User: Which surface of SepF, an archaeal cell division protein, does this antibody Fv cover? I have both sequences, numbered straight along each chain.
Target: MPKWFSKSSEDAGSKLDEYKEIDLSEYEMENDVRMYVKFGKISEINEIPTVKREIFEGNIVIIDISLLKNDEIVMKRLLRELKMIVEDINGDIAGVGENYIVVTPKSIKIDRNKLFGGRI
Starting binder: VH: QVQLVQSGAEVKKPGASVKVSCKVSGYDFTLQNMHWVRQAPGKGLEWMGGFDRLRGKPIYAQKFQGRVTMTEDTSTDTAYMELSSLRSEDTAVYYCATSGALKLYNIYLDPWGQGTLVTVSS VL: QSVVTQPPSVSAAPGQKVTISCSGSSSNIGKNDVSWYQQLPGTAPKLLIYDDDKRPSGIPDRFSGSKSGTSATLGITGLQTGDEADYYCGTWEGNSNDLVFGGGTKLTVL

Here is the predicted structure of the unmutated complex.
């Protein structure tokens, strides 16, 4: 079973860490990581290629757009670029809350049903 | 000032199709999801579907799946709803209305078009 | 056959207050934000309340929204004859992936 978000130092030298490894499959190393969730606060258009690269590498990207959302020209450019890459890789994209865009790689869908009530 | 302006009233025979247009002016069409809602005379509001702008795909209400097609032309900021195999019970006012394209969980419709009366009669 | 229900009519005198209920389930109102729409005779619907309890610009504060569990309520105080309209709640239904409306409530100001 993959442990995608688990990171541990194998050179910690702890007896407790050793026992955890025996009981659990929590000793995940970085080379067992299938993907990352990457966060970024975008401030300008020239940062878009970095976002696209992360998506191509198979990562989930969460973009804070609070600095850009009132600039229609930049937002239109950003959304066009993100839509193109999402279509190319058959990923998914959605806005969450007022300030965030979530982008997912192939085979990962953003569920339109919230887990719980309450405003996001 | 943001406006949704719809095409004019239509009279159709049973079995025909109708295509209603909705032109957006006053702000960026690409930041909005377009929805279509109809209202039969004396009846309530019925959601027909919407166009998910970010995904470039429509989502159709189950009742209309197979009869409705929703498309958009971003070069003219115009959305279209086509309803086929018309019946007399499709007689209604058809509204377009928008929601924010970035609003996955906070869906509400504002503004609304003026409505397009489609009458289906023999 | 709406999955979200409203009383078909309510009435009150000018200056009074009225509430309009919107009853749903855990798959719609219980999870998702409620919006309210006013439809004056012969016109398109107009947004009154979004995100359960927020008013868009230009809507007076005598209109209010609230939600508890799977039920939502539109409140109108200081009733005016111009408030005679049909009122609809709307919300997302997660089981069918539909935007659903209540059946509407006709408000009469006597």
């Amino acid at each position: 079973m993959p442990k995608w978000f688990s990171k541990s130092s194998e050179d910690a030298g702890s007896k407790l860490d050793e026992y955890k490894e025996i009981d659990l499959s929590e000793y995940e190393m970085e080379n067992d990581v299938r993907m990352y969730v990457k966060f970024g606060k975008i401030s300008e258009i020239n940062e878009i290629p970095t976002v696209k690269r992360e998506i191509f590498e198979g990562n989930i990207v969460i973009i804070d757009i609070s600095l850009l959302k009132n600039d229609e020209i930049v937002m239109k450019r950003l959304l066009r670029e993100l839509k193109m890459i999402v279509e190319d890789i058959n990923g998914d994209i959605a806005g969450v809350g007022e300030n965030y865009i979530v982008v997912t790689p192939k085979s990962i869908k953003i569920d339109r049903n919230k887990l719980f009530g309450g405003r996001i | 000032q943001v406006q949704l302006v719809q095409s004019g009233a239509e009279v159709k025979k049973p079995g025909a199709s109708v295509k209603v247009s909705c032109k957006v002016s006053g702000y960026d069409f690409t930041l909005q999801n377009m929805h279509w809602v109809r209202q039969a005379p004396g009846k309530g509001l019925e959601w027909m579907g919407g166009f998910d702008r970010l995904r470039g795909k429509p989502i159709y209400a189950q009742k209309f799946q197979g009869r409705v097609t929703m498309t958009e032309d971003t070069s003219t900021d115009t959305a279209y709803m086509e309803l086929s195999s018309l019946r007399s019970e499709d007689t209604a006012v058809y509204y377009c209305a928008t929601s924010g394209a970035l609003k996955l969980y906070n869906i509400y419709l504002d503004p609304w078009g003026q409505g397009t009366l489609v009458t289906v009669s023999s | 056959q709406s999955v979200v229900t409203q009383p078909p009519s309510v009435s009150a005198a000018p200056g009074q207050k009225v509430t309009i209920s919107c009853s749903g389930s855990s798959s719609n109102i219980g999870k998702n934000d409620v919006s309210w729409y006013q439809q004056l005779p012969g016109t398109a619907p107009k947004l009154l309340i979004y995100d359960d309890d927020k008013r868009p610009s230009g809507i007076p504060d005598r209109f209010s929204g609230s939600k508890s569990g799977t039920s939502a309520t539109l409140g109108i105080t200081g009733l005016q004859t111009g408030d005679e309209a049909d009122y609809y709640c709307g919300t997302w239904e997660g089981n069918s992936n539909d935007l659903v409306f209540g059946g509407g409530t006709k408000l009469t100001v006597l």

Model: It covers a patch built from one face of a helix (around L79 and K83), a neighbouring strand (D92 to I101) and the loop from D111 to I120. The patch mixes greasy spots with charge: D92 is acidic, while R112, K114 and R119 are basic. VH supplies most of the contacts through CDR-H2 and CDR-H3, and VL grips the loop near K114 and R119. Every structure and every binding outcome discussed here comes from computation, not from a laboratory measurement.

User: The first step pairs VH G56R with VL K54R. How do these edits alter the way the binder recognises the target?

Model: Predicted recognition worsens, by a large margin, and the incumbent stays. G56, in CDR-H2, only grazes the target's K83, and K54, in CDR-L2, lies along R119 despite the matching charge. The pair yields no reliable model of the complex, so there are no new contacts to read. One likely problem is the extra positive charge that R56 brings near K83; K54R leaves the charge unchanged.

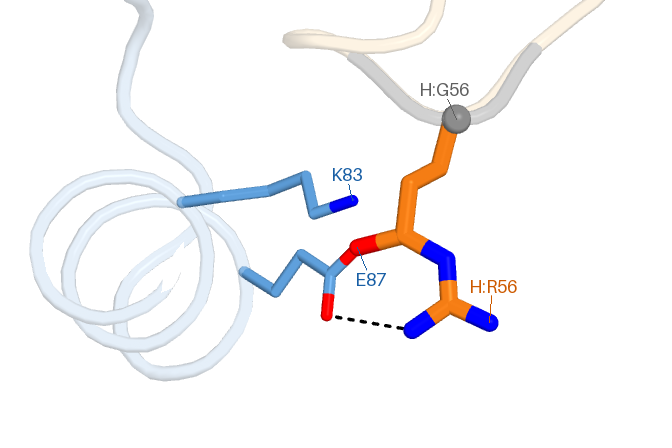
VH G56R, with the old side chain in gray, the new one in orange and target residues K83 and E87 in blue. Each close-up shows one of several predicted models, with close polar atoms joined by dashes; a bond that most other predictions lack is treated as absent in the text.

User: Before I put VH L54Y with VH Y105S on the order sheet, tell me: do they hurt binding to the target?

Model: Yes, predicted binding suffers badly, so neither edit is kept. L54 rests on the target's L79. Y105, in CDR-H3, lies against V96, R112, K114 and I120, and its side chain hydrogen-bonds to the backbone of D111. Again the new complex can't be placed with confidence. Serine is probably too small to replace the tyrosine's broad contact, but L54Y may share the blame.

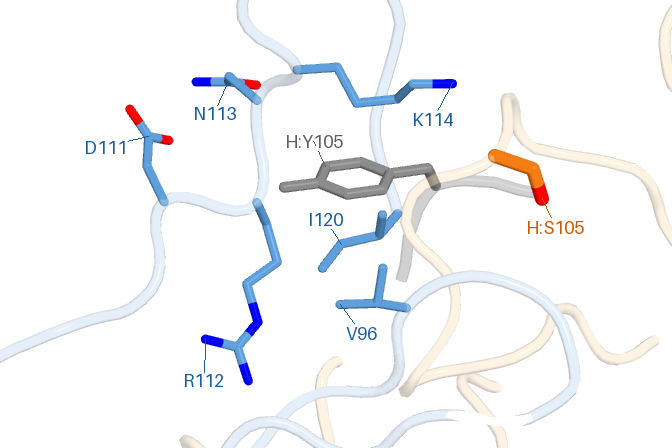
VH Y105S beside target residues V96, D111, R112, N113, K114 and I120.

User: In terms of binding, is the VH L102M plus VH Y105V variant an improvement or a regression over the incumbent?

Model: A regression, and a large one, by prediction; the incumbent is still the starting design. L102, in CDR-H3, sits against the target's G95 and I101, and Y105 has the contacts just described. No dependable model shows where M102 and V105 end up. Valine is greasy but lacks an aromatic ring, which may matter at 105. The step can't separate that from the effect of L102M.

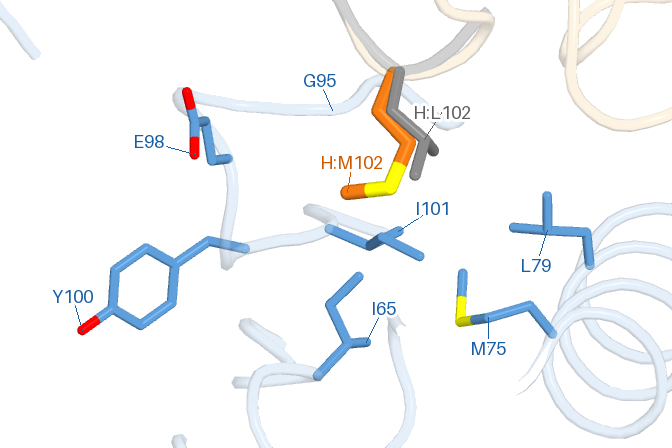
VH L102M with target residues I65, M75, L79, G95, E98, Y100 and I101.

User: Claim: the variant with VH G100S and VL K31I binds the target about as well as the incumbent. True or false?

Model: False; the variant is predicted to bind better, and both edits carry forward. VH position 100 has no steady target contact before or after. In CDR-L1, K31 hydrogen-bonds to K114 through both its backbone and its side chain. I31 keeps the backbone bond and lays its side chain on F116 and G117. A greasy side chain plausibly suits F116 better than a lysine beside K114, though G100S isn't tested separately.

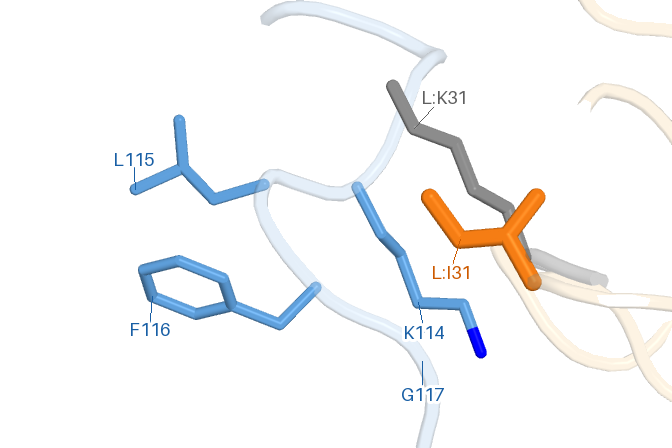
VL K31I with target residues K114, L115, F116 and G117.

User: Next come VL N97R and VL D98T, both in CDR-L3. How do they alter the way the binder recognises the target?

Model: Predicted recognition is essentially unchanged, so the incumbent stays without them. N97 makes only slight contact with N113, whereas R97 forms a salt bridge with the target's D111 and also touches N113. Position 98 has no steady contact either way. Elsewhere, VL D33 takes up a salt bridge with R119 as VL D53 loses its own. The new D111 pairing may be offset by the basic residues R112 and K114 close by.

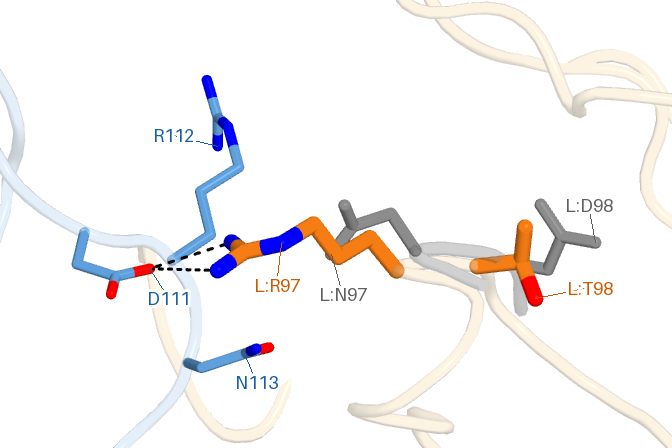
VL N97R and D98T with target residues D111, R112 and N113.

User: Before I put VH D28I on the order sheet, tell me: does it hurt binding to the target?

Model: No, it's predicted to help, and I28 joins the incumbent. D28, in CDR-H1, has a backbone hydrogen bond to the target's E72, but its acidic side chain sits near that residue's matching charge. I28 gives up the bond and rests on N70, while VH L31 gains contact with K69. Relief from the acid-acid clash is the likely reason, and here a single edit isolates the effect.

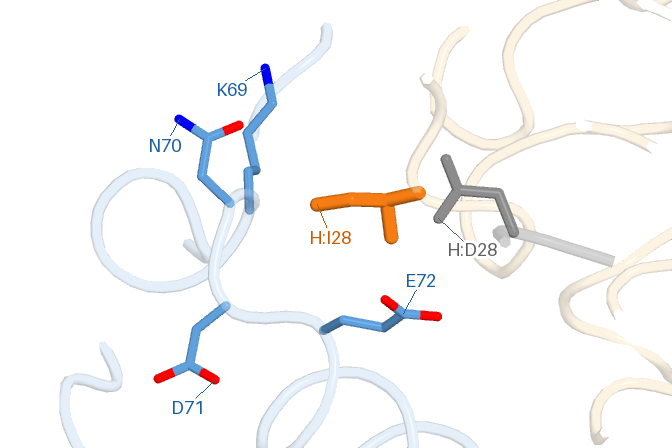
VH D28I with target residues K69, N70, D71 and E72.

User: In terms of binding, is the variant with VH K103R and VH Y105F an improvement or a regression over the incumbent?

Model: An improvement, by prediction, and both edits are kept. R103 preserves K103's salt bridge and side-chain contact with the target's E98. F105 loses the tyrosine's bond to the D111 backbone but still covers R112, N113, K114 and I120. VH L104 also gains A94 and V96. This suggests the aromatic ring matters more at 105 than the hydroxyl, although the pair shares the credit.

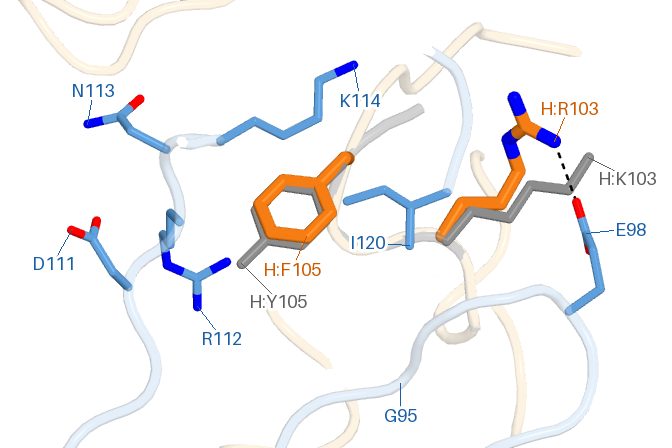
VH Y105F and K103R with target residues G95, E98, D111, R112, N113, K114 and I120.

User: Claim: with VH R55Q and VH F105P, the variant and the incumbent bind the target about equally. True or false?

Model: False; the variant is predicted to bind far worse, and the incumbent stands. R55, in CDR-H2, has a salt bridge with the target's D92 and a side-chain bond to the I110 backbone. Q55 keeps only a hydrogen bond to D92. P105 touches K114 alone, and VH D52 loses its salt bridge with R112. Lost charge pairing and a lost aromatic ring both plausibly contribute.

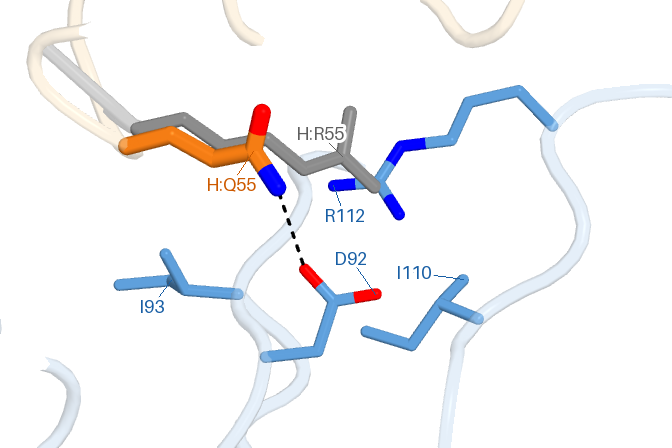
VH R55Q with target residues D92, I93, I110 and R112.

User: How do VH F105E and VL N32S alter the way the binder recognises the target?

Model: Predicted recognition worsens greatly, so both are dropped. E105 bonds to the backbone of the target's G97 and touches K114, but loses F105's contact with R112, N113 and I120. At VL 32, serine makes only light contact, much as asparagine does. VL D51 also loses its side-chain hold on R119. A charged chain without a ring seems a poor substitute at 105, even beside basic residues.

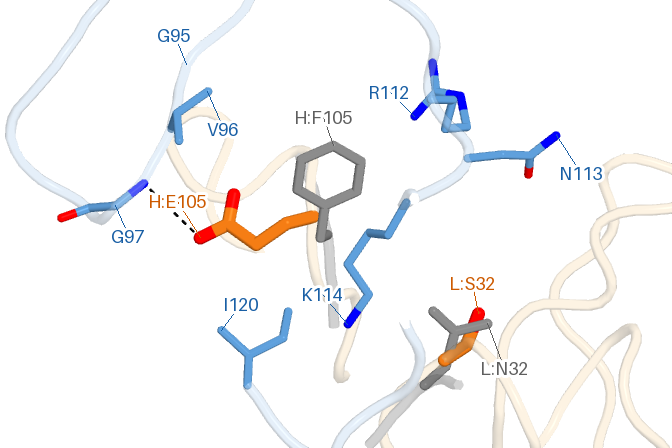
VH F105E and VL N32S with target residues G95, V96, G97, R112, N113, K114 and I120.

User: Before I put VH T30V on the order sheet, tell me: does it hurt binding to the target?

Model: No, it's predicted to be essentially neutral, and the incumbent keeps T30. Threonine, in CDR-H1, rests on the target's K76; valine does the same and adds L79. The two side chains are similar in size, which may be why the swap matters so little.

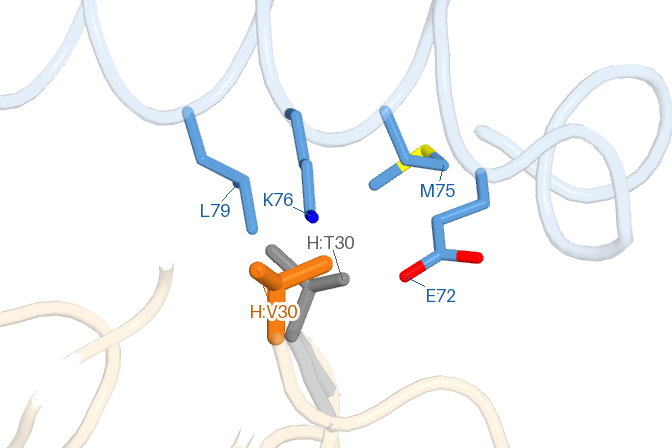
VH T30V with target residues E72, M75, K76 and L79.

User: In terms of binding, is the VH L31V plus VH G56A variant an improvement or a regression over the incumbent?

Model: A regression, by prediction, so neither edit is kept. L31 spans the target's K69 and M75, while the shorter V31 reaches only M75. A56 gains contact with K83, but VH R55 loses its bond to the I110 backbone. Valine's shorter reach is a reasonable explanation, with G56A's share unknown.

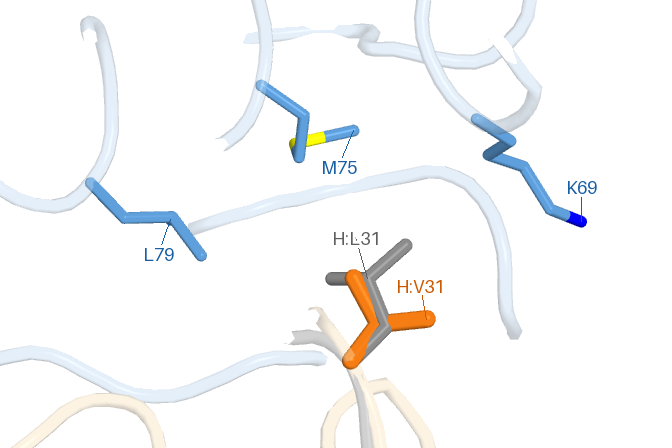
VH L31V with target residues K69, M75 and L79.

User: Claim: the variant with VH I28F and VL W92T matches the incumbent in binding. True or false?

Model: False; the variant is predicted to bind worse, and the incumbent holds. In the current model I28 has no steady target contact, whereas F28 touches N70. In CDR-L3, T92 loses W92's hydrogen bond to N113. VL I31 also trades F116 for G117. The lost W92 bond is a plausible cause, but the step doesn't isolate it.

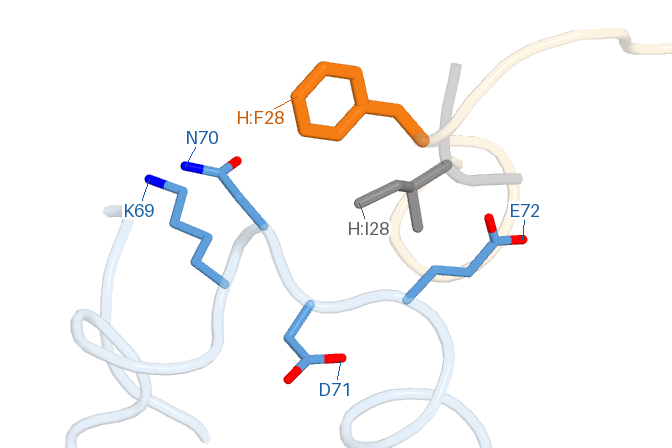
VH I28F with target residues K69, N70, D71 and E72.

User: How do VH R55Q and VH L104P together alter the way the binder recognises the target?

Model: Predicted recognition worsens by a large margin, and the incumbent is unchanged. Q55 again replaces the salt bridge to the target's D92 with a hydrogen bond. L104 covers A94, V96 and R112 and shares a backbone bond with G95; P104 keeps only side-chain contact with G95. Proline's constrained backbone may suit this strand pairing poorly, but R55Q could also be responsible.

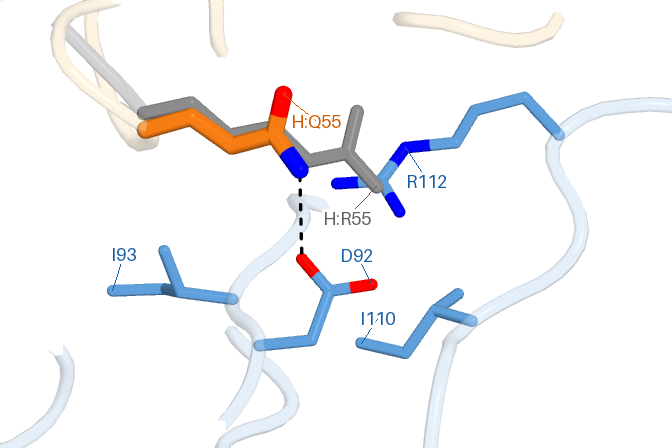
VH R55Q, made alongside L104P, with target residues D92, I93, I110 and R112.

User: Before I put VH D52G with VH L102F on the order sheet, tell me: do they hurt binding to the target?

Model: Yes, predicted binding suffers heavily, and both edits are rejected. G52 has no side chain to continue D52's salt bridge with the target's R112, a likely part of the loss. F102 drops K69 but keeps I65 and E98 and adds G95, Y100 and I101, so its contacts alone don't explain a fall this large.

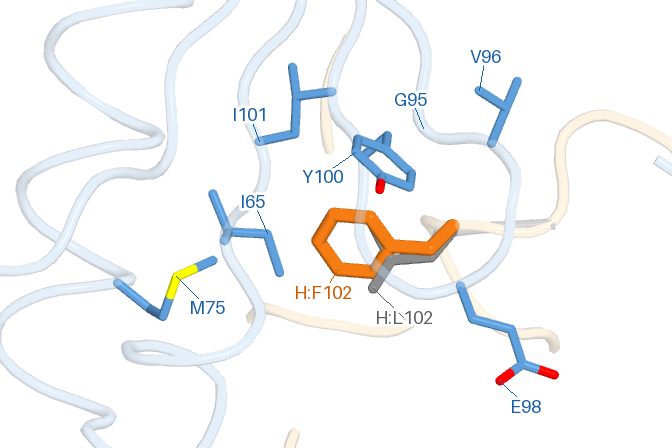
VH L102F with target residues I65, M75, G95, V96, E98, Y100 and I101.

User: Which design stands at the end?

Model: The incumbent carrying VH D28I, G100S, K103R and Y105F with VL K31I. It is predicted to bind far better than the starting design.
Final binder: VH: QVQLVQSGAEVKKPGASVKVSCKVSGYIFTLQNMHWVRQAPGKGLEWMGGFDRLRGKPIYAQKFQGRVTMTEDTSTDTAYMELSSLRSEDTAVYYCATSSALRLFNIYLDPWGQGTLVTVSS VL: QSVVTQPPSVSAAPGQKVTISCSGSSSNIGINDVSWYQQLPGTAPKLLIYDDDKRPSGIPDRFSGSKSGTSATLGITGLQTGDEADYYCGTWEGNSNDLVFGGGTKLTVL

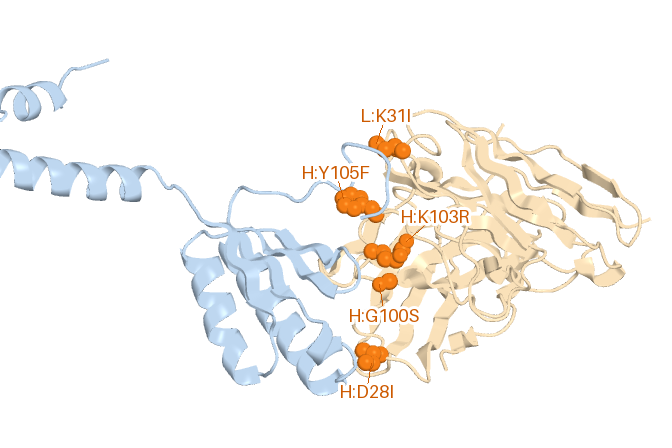
The whole final complex, with the target in pale blue, the binder in pale orange and the side chains that differ from the start as orange spheres.

User: So what does this target want from a binder?

Model: The predictions favor a CDR-H3 centred on an aromatic residue at VH 105, over R112 to K114 and I120. Phenylalanine and tyrosine both serve, while serine, valine, proline and glutamate all appear in much weaker pairs. They also favor leucine at VH 102 and 104 along the strand, and a basic residue at VH 103 for E98.

In CDR-H2, keep R55 for D92 and D52 for R112, though their replacements were only tried alongside other edits. In CDR-H1, avoid an acid at VH 28 near E72, and prefer leucine at 31; position 30 accepts threonine or valine. On VL, a greasy residue at 31 suits F116, and W92 is worth keeping for N113, both with the doubt that paired edits leave. Be wary of adding positive charge near K83, and don't count on a new salt bridge to help: N97R gains one with D111 for no predicted benefit.